Q: A helical valine with leucines on either side marks this site on the target, an AdoMet_MTases domain protein from an uncultured Caudovirales phage. The binder is an antibody Fv, numbered sequentially along each chain.

Target: MKATKKAWKSATDNLRARQVQRQHTDDNRTAPNVLRDYKLHLQKCGFGESILDVGCGGQFLKTQIPSDVHYIGIDAFPIDGIDTLKLAIEDDESLVLSVDTVCCMAVLDNCRNFDKAIENIKQIAKKNIIILTGIDIEVDQYHTFKLQLEDFSERFKDWNQTHYEELTPKVWLLCYSR

Starting binder: VH: QVQLQESGPGLVKPSETLSLTCTVSGGSISISRPNLGWIRQPPGKGLEWIGSILRNRKTLYNPSLKSRVTISVDTSKNQFSLKMNSMTAADTAVYYCARWPGAPPPLLDDDEEEDLGYWGQGTLVTVSS VL: QSALTQPPSVSGAPGQRVAISCTGSSALVGGNIHVHWYQQLPRTAPKLLIYGNNQRASGVPDRFSGSQSGTSASLVITGLQPEDEADYFCQSYDFNLKAEVFGTGTKVTVL

The two are predicted to dock like this:
């Protein structure tokens, strides 16, 4: 499951622009609070002593983590002024990383290569993988793939599913451990 | 205790190919953890990274050397190797095989730490006509 | 080319404290980037001293310590002993170049 670099960058740019707009308008105040309660999601899944934030953007997840947990943020398109490692999860160079928990918060439905992303995530994570994702959402200017729950269950057969929950219509929290 | 030992020729002619082997003893090669590979040190100079074996036999090479370097693993022999083409006098150095911490590394438990920081004794490779 | 800069040499009398700096760009030293330290005794292979900025490797005396602040990492040796006379190197990974980088090296002399 692959997208072209142009389509992927376009979807990423559109999503980032929407997130910035929501942070500066009243629309951010109407977003469902359950989707942004990353602290609760981390507690449901367990997260160990180190976290990789894939496609970290503005690093909101970092504000939800205890200060004694080691945090690493990666993004293919870093935001200026934020301490982010310029790295795509699909690239083999990501395999230099090793953490207790990999977090993919609203990023896998707009990645470049879904299969490669999952393959690398499973090698990097020592204990847990936490995914917040849209399911059955149409491909558009914000999304490169229409993902189904089966796309995850098929690729995580060798991991224990420790949590799954539809938080809002079409938005799911998925947690895996080993 | 894990030990690394380089083997191969100490003398290579200009334009020829260097071939070195690193044998691991006292433990097995773990390809589930990164940063196993090759580093060189020209006499009286600093250390230069040549390349790494990442997880799952994926490799990463120094961009300045990438066109002429190949690193491979033979887990059945508990060995990994370096092949470097088109040798010149500038390639004269002590060649080390090693395992080092990742960058950025996770916090390591005691078992993982025991496999880190081991270097071979080094082998001098001289390139001369 | 990416560089980790160290002072060429430092010296101290037995029992004293010496500090070795390792300075680079934010791609090499800072925030998410960890620095490792090695000791190289004359005519021997490097030996890991400190990893992850401040974690001592197994068997390393507690008189060796590491820290990181801003774009600089530091190795400190307290209670300097004659056997500490060696070359010391820092190491980091450059995510822009996708390359491991070693520092320029520091010779520690015990007076």
């Amino acid at each position: 499951m692959k997208a072209t670099k142009k389509a992927w960058k376009s979807a990423t740019d559109n999503l980032r622009a929407r997130q910035v707009q929501r942070q500066h308008t009243d629309d951010n105040r109407t977003a469902p609070n359950v989707l942004r309660d990353y602290k609760l999601h981390l507690q449901k899944c367990g997260f160990g002593e180190s976290i990789l934030d894939v496609g970290c953007g503005g690093q909101f997840l970092k504000t939800q983590i205890p200060s004694d947990v080691h945090y690493i943020g990666i993004d293919a398109f870093p935001i200026d002024g934020i301490d982010t490692l310029k790295l795509a999860i699909e690239d083999d160079e990501s395999l230099v990383l090793s953490v207790d928990t990999v977090c993919c918060m609203a990023v896998l439905d707009n990645c470049r290569n879904f299969d490669k992303a999952i393959e690398n995530i499973k090698q990097i994570a020592k204990k847990n993988i936490i995914i917040l994702t849209g399911i059955d959402i149409e491909v558009d200017q914000y999304h490169t793939f229409k993902l189904q729950l089966e796309d995850f269950s098929e690729r995580f057969k060798d991991w224990n599913q420790t949590h799954y929950e539809e938080l809002t219509p079409k938005v799911w929290l998925l947690c895996y451990s080993r | 205790q894990v030990q690394l030992q380089e083997s191969g020729p100490g003398l290579v002619k200009p334009s020829e190919t260097l071939s070195l082997t690193c044998t691991v003893s006292g433990g097995s090669i773990s390809i589930s953890r990164p940063n196993l590979g090759w580093i060189r040190q020209p006499p009286g100079k600093g250390l230069e990274w040549i390349g790494s074996i990442l997880r799952n036999r994926k490799t990463l090479y120094n961009p300045s050397l990438k066109s002429r370097v190949t690193i491979s693993v033979d887990t059945s022999k508990n060995q990994f190797s370096l092949k470097m083409n088109s040798m010149t006098a500038a390639d004269t150095a002590v060649y080390y095989c090693a395992r080092w911490p990742g960058a950025p590394p996770p916090l390591l438990d005691d078992d993982e730490e025991e496999d880190l920081g081991y270097w071979g004794q080094g082998t001098l490779v001289t390139v001369s006509s | 080319q990416s560089a980790l800069t160290q002072p060429p040499s430092v010296s101290g009398a037995p029992g004293q404290r010496v500090a070795i700096s390792c300075t680079g760009s934010s791609a090499l030293v800072g925030g998410n980037i960890h620095v490792h330290w090695y000791q190289q005794l004359p005519r021997t292979a490097p030996k890991l001293l400190i990893y992850g900025n401040n974690q001592r490797a197994s068997g390393v005396p507690d008189r060796f310590s590491g820290s990181q602040s801003g774009t600089s990492a530091s190795l400190v040796i307290t209670g300097l002993q004659p056997e500490d006379e060696a070359d010391y190197f820092c190491q980091s990974y450059d995510f822009n170049l996708k390359a491991e980088v070693f520092g320029t090296g520091t010779k520690v002399t015990v007076l």

What do the outcomes rest on?

A: Every structure and every effect on binding comes from computation, not experiment.

Q: The first trial is heavy-chain L107P, in CDR-H3, where leucine packs against target E49. Is it neutral for binding?

A: No, it's predicted to be beneficial and becomes the baseline. Proline only grazes target E49, S50 and K126, so it may help by stiffening the loop.

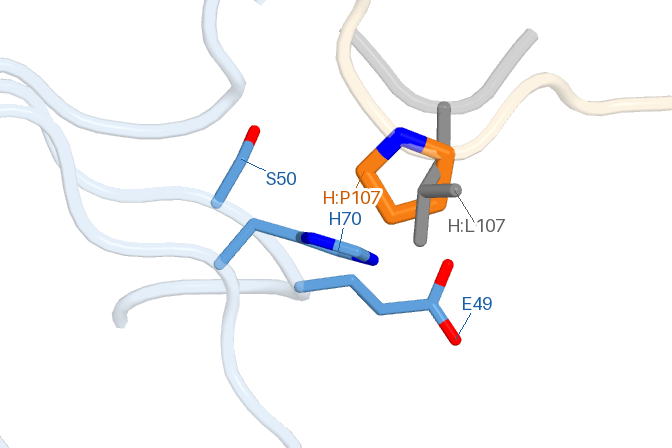
Heavy-chain L107P near target E49, S50 and H70, with the old side chain gray, the new one orange and target residues blue. In every panel, a dashed line is a polar contact in that particular model; the text counts only contacts that most of the models share.

Q: Next come heavy-chain L36W, at a CDR-H1 position without steady target contact, and P107L, removing that proline. Is affinity likely to rise or fall?

A: Likely to fall sharply, and no reliable pose emerges. The starting design docks with L107, so suspicion falls on tryptophan crowding the antibody's own structure.

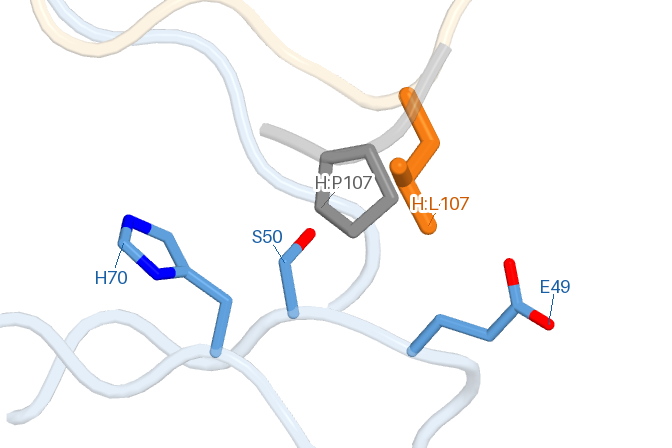
Heavy-chain P107L near target E49, S50 and H70.

Q: Suppose someone swaps in heavy-chain N56W, where the CDR-H2 asparagine brushes target Q123. Is that an upgrade?

A: No, a large predicted downgrade, with no trustworthy pose. This polar edge may lack room for an indole ring.

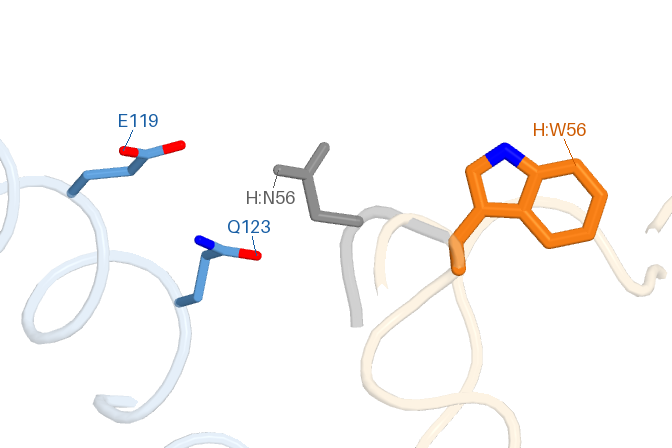
Heavy-chain N56W, overlaid on the earlier design's pose, near target E119 and Q123.

Q: Light-chain F95, in CDR-L3, rests against target L85, V96 and L97. Is F95M neutral?

A: No, it's modelled as highly detrimental, leaving the pose uncertain. Methionine is hydrophobic too, so the patch probably needs the ring's broad, rigid face.

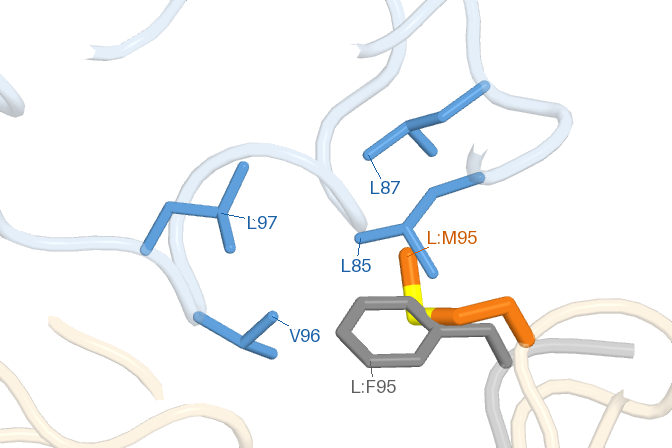
Light-chain F95M near target L85, L87, V96 and L97.

Q: Heavy-chain P106 lies against target S98. Does P106S gain or lose affinity?

A: It's expected to lose heavily, with no convincing pose. Serine may loosen a CDR-H3 shape that proline holds.

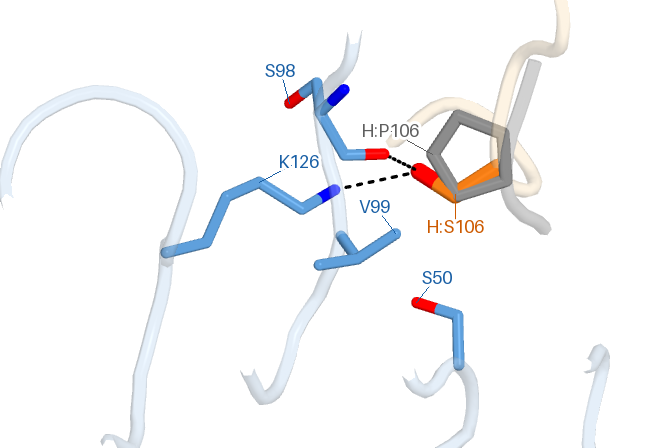
Heavy-chain P106S near target S50, S98, V99 and K126.

Q: Heavy-chain E112 forms a salt bridge with target K126. Would E112Q be an upgrade?

A: No, a steep predicted downgrade, without a dependable pose. Glutamine keeps the size but drops the charge, suggesting that the ion pair matters.

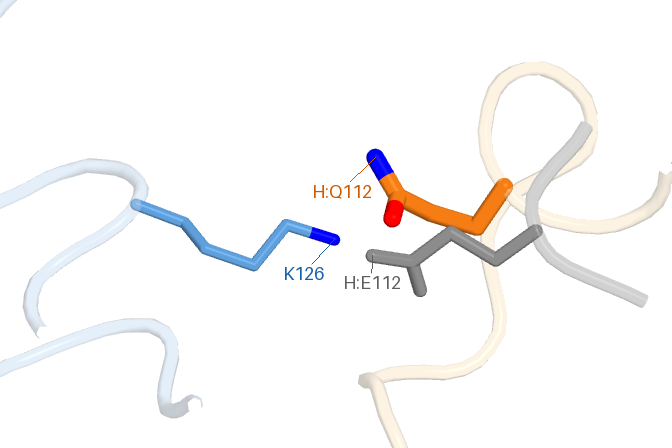
Heavy-chain E112Q near target K126.

Q: Take heavy-chain K58R with light-chain Y93F. The lysine pairs with target D92 near the like-charged K116, and the tyrosine packs on target V96. Is the combination neutral?

A: No, it's predicted to be beneficial, and both swaps enter the baseline. Arginine bridges target D92 and E119 and touches L95, though K116 remains close. Phenylalanine keeps the V96 contact. The wider charge pairing could help, as could shedding a hydroxyl beside valine, but neither swap is isolated.

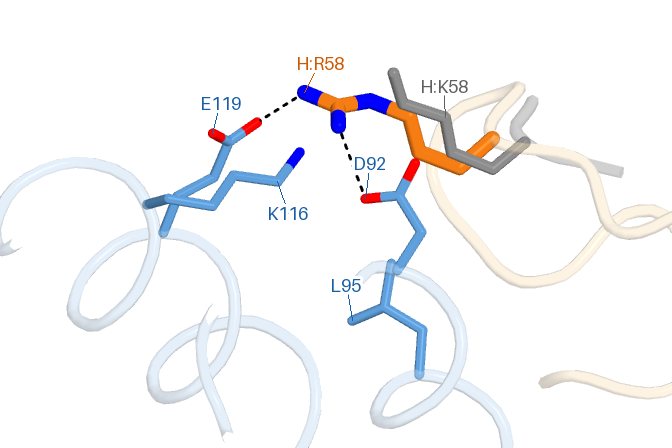
Heavy-chain K58R near target D92, L95, K116 and E119.

Q: Now assess heavy-chain P107E with light-chain N32D. The proline currently touches target H70, while the CDR-L1 asparagine hydrogen-bonds to target D83 and packs on L85.

A: Predicted affinity roughly holds, and the baseline stays. Glutamate sits near the like-charged target E49 but makes a backbone hydrogen bond to K126, while aspartate has no steady contact. Gains elsewhere, including a hydrogen bond from heavy-chain N56 to target E119, may offset the losses.

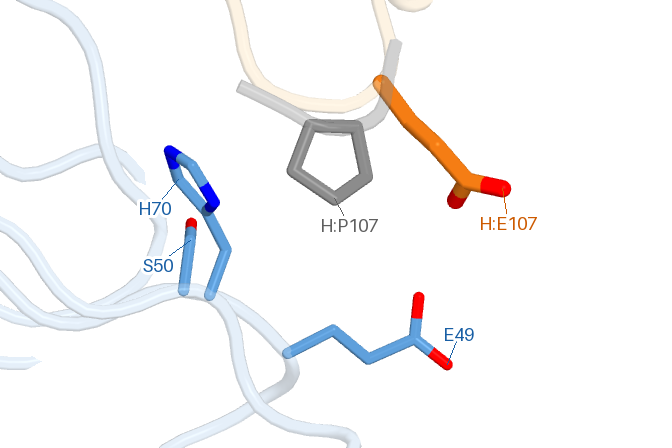
Heavy-chain P107E near target E49, S50 and H70.

Q: Suppose light-chain F95, now against target L85 and L87, undergoes F95N. An upgrade?

A: No, a large computed downgrade, with no credible pose. A small polar amide presumably cannot cover those leucines, which fits the need for a ring that methionine suggests.

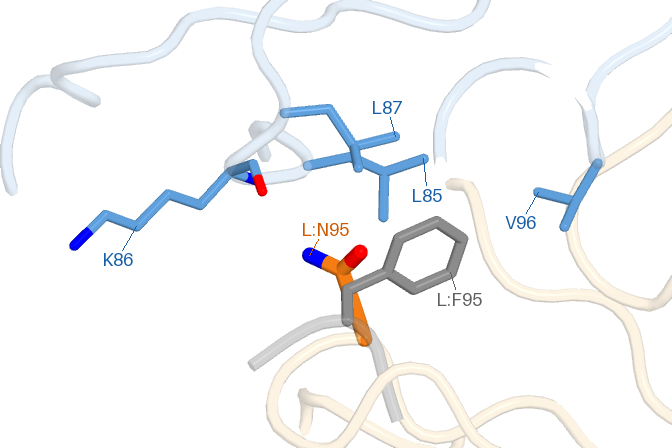
Light-chain F95N near target L85, K86, L87 and V96.

Q: Heavy-chain L54 packs on target L95, and light-chain N96 skims target K86. Is L54M with N96K neutral?

A: No, it's predicted to be detrimental. Methionine reaches target L95 and V96, but the new lysine finds no steady partner. Heavy-chain P34 leaves target V96, and light-chain K98 trades its K86 and L87 contacts for a salt bridge with E93. That rearrangement may be costly, and either swap could cause it.

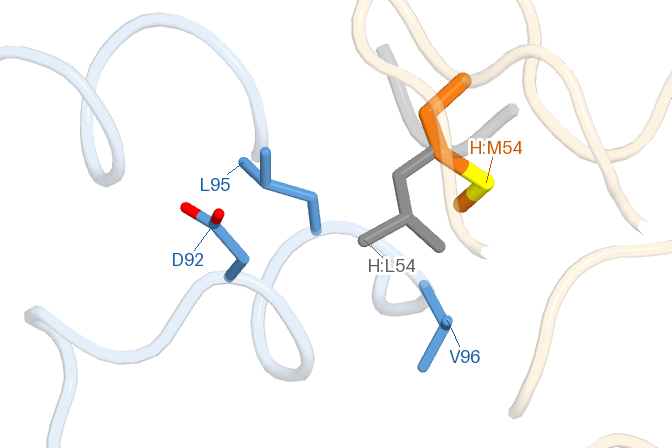
Heavy-chain L54M near target D92, L95 and V96.

Q: Heavy-chain A103, in CDR-H3, lightly touches target V96 and L97. Is A103N likely to gain or lose affinity?

A: Likely to gain, and it joins the baseline. Asparagine only grazes L97, while light-chain N32 shifts a hydrogen bond from the backbone of target D83 to that of Y71. The contacts offer no clear explanation.

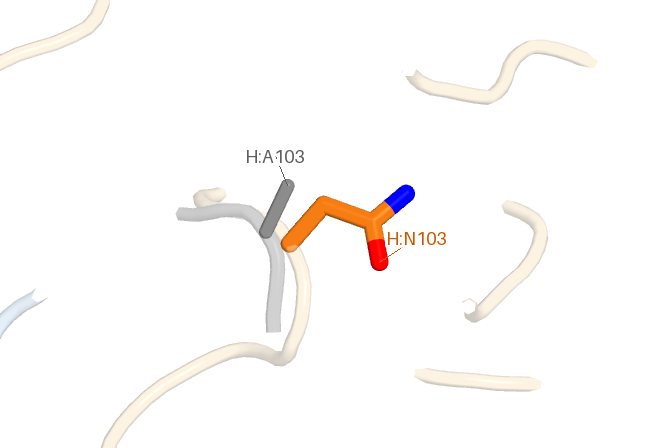
Heavy-chain A103N, with no target residue close enough to draw.

Q: Would heavy-chain N35L be an upgrade? That CDR-H1 asparagine has no lasting target contact.

A: No, a predicted downgrade. Leucine just reaches target V96, but heavy-chain P34 loses its packing there, and heavy-chain R33 approaches the like-charged target K126. The loop probably shifts unfavorably.

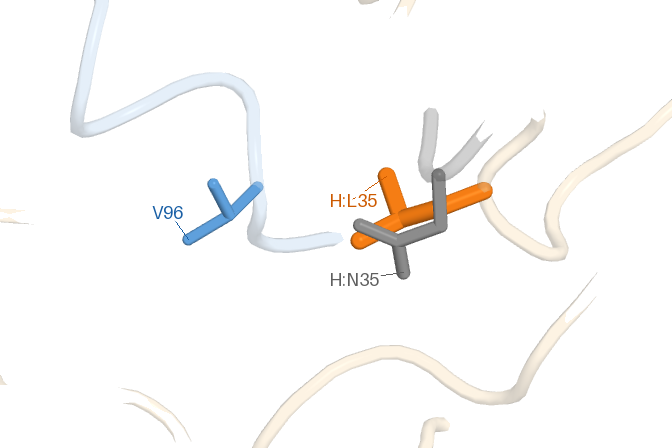
Heavy-chain N35L near target V96.

Q: Light-chain G31, in CDR-L1, barely meets target D83. Is G31R neutral?

A: No, it's modelled as strongly detrimental, even though arginine forms a salt bridge with D83. Neighboring light-chain N32 loses its bond to the target Y71 backbone and rearranges against D83, so the ion pair may come at the expense of loop fit.

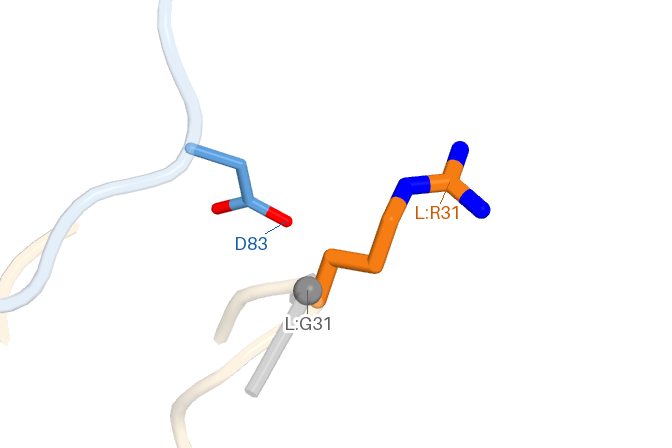
Light-chain G31R near target D83.

Q: Assess the opposite charge at that glycine beside target D83, light-chain G31E.

A: A large loss of affinity is expected. Glutamate pairs with target K62 but sits near the like-charged D83, and light-chain N32 again loses Y71. Since both charges fare badly, glycine's small size or backbone freedom is probably what counts.

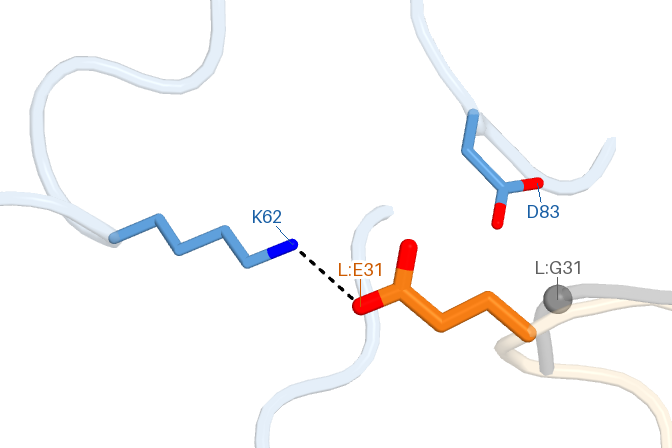
Light-chain G31E near target K62 and D83.

Q: Suppose someone swaps in heavy-chain P105K, where the CDR-H3 proline makes no steady target contact. An upgrade?

A: No, more of a wash in the predictions, so the baseline stays. Lysine finds no partner either. Heavy-chain P107 takes over the target S98 contact from P106, suggesting that the loop can absorb this change.

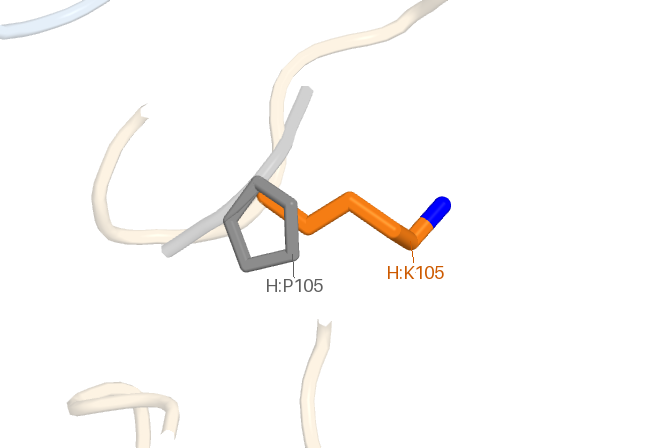
Heavy-chain P105K, with no target residue close enough to draw.

Q: Which design is best overall?

A: The one carrying heavy-chain K58R, A103N and L107P with light-chain Y93F. It is predicted to bind far better than the start, and its modelled interface is moderately confident.

Final binder: VH: QVQLQESGPGLVKPSETLSLTCTVSGGSISISRPNLGWIRQPPGKGLEWIGSILRNRRTLYNPSLKSRVTISVDTSKNQFSLKMNSMTAADTAVYYCARWPGNPPPPLDDDEEEDLGYWGQGTLVTVSS VL: QSALTQPPSVSGAPGQRVAISCTGSSALVGGNIHVHWYQQLPRTAPKLLIYGNNQRASGVPDRFSGSQSGTSASLVITGLQPEDEADYFCQSFDFNLKAEVFGTGTKVTVL

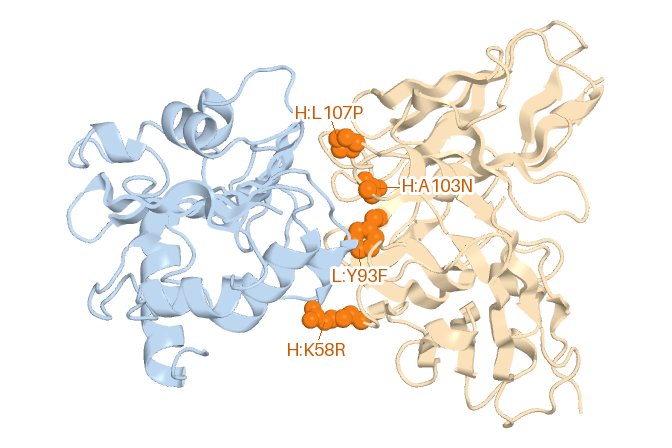
The final complex, with the target pale blue, the binder pale orange and side chains that differ from the start as orange spheres.

Q: What does this target want from a binder?

A: The predictions favor hydrophobic cover for target L85, L87, L95 and V96, supplied by aromatic rings at light-chain 93 and especially 95, along with heavy-chain P34 and L54. Around that patch they favor matched charges: heavy-chain R58 facing target D92 and E119, and heavy-chain E112 facing K126. Heavy-chain R55 hydrogen-bonds to the backbone of target L95, L97 and Q123, though no trial varies it. In the loops, they favor heavy-chain N103, P106 and P107, with glycine at light-chain 31.

They disfavor tryptophan at heavy-chain 56 and probably 36, leucine at heavy-chain 35, a neutral amide at heavy-chain 112, and losing the ring at light-chain 95. Long charged side chains at light-chain 31 are also disfavored, even when they make a salt bridge.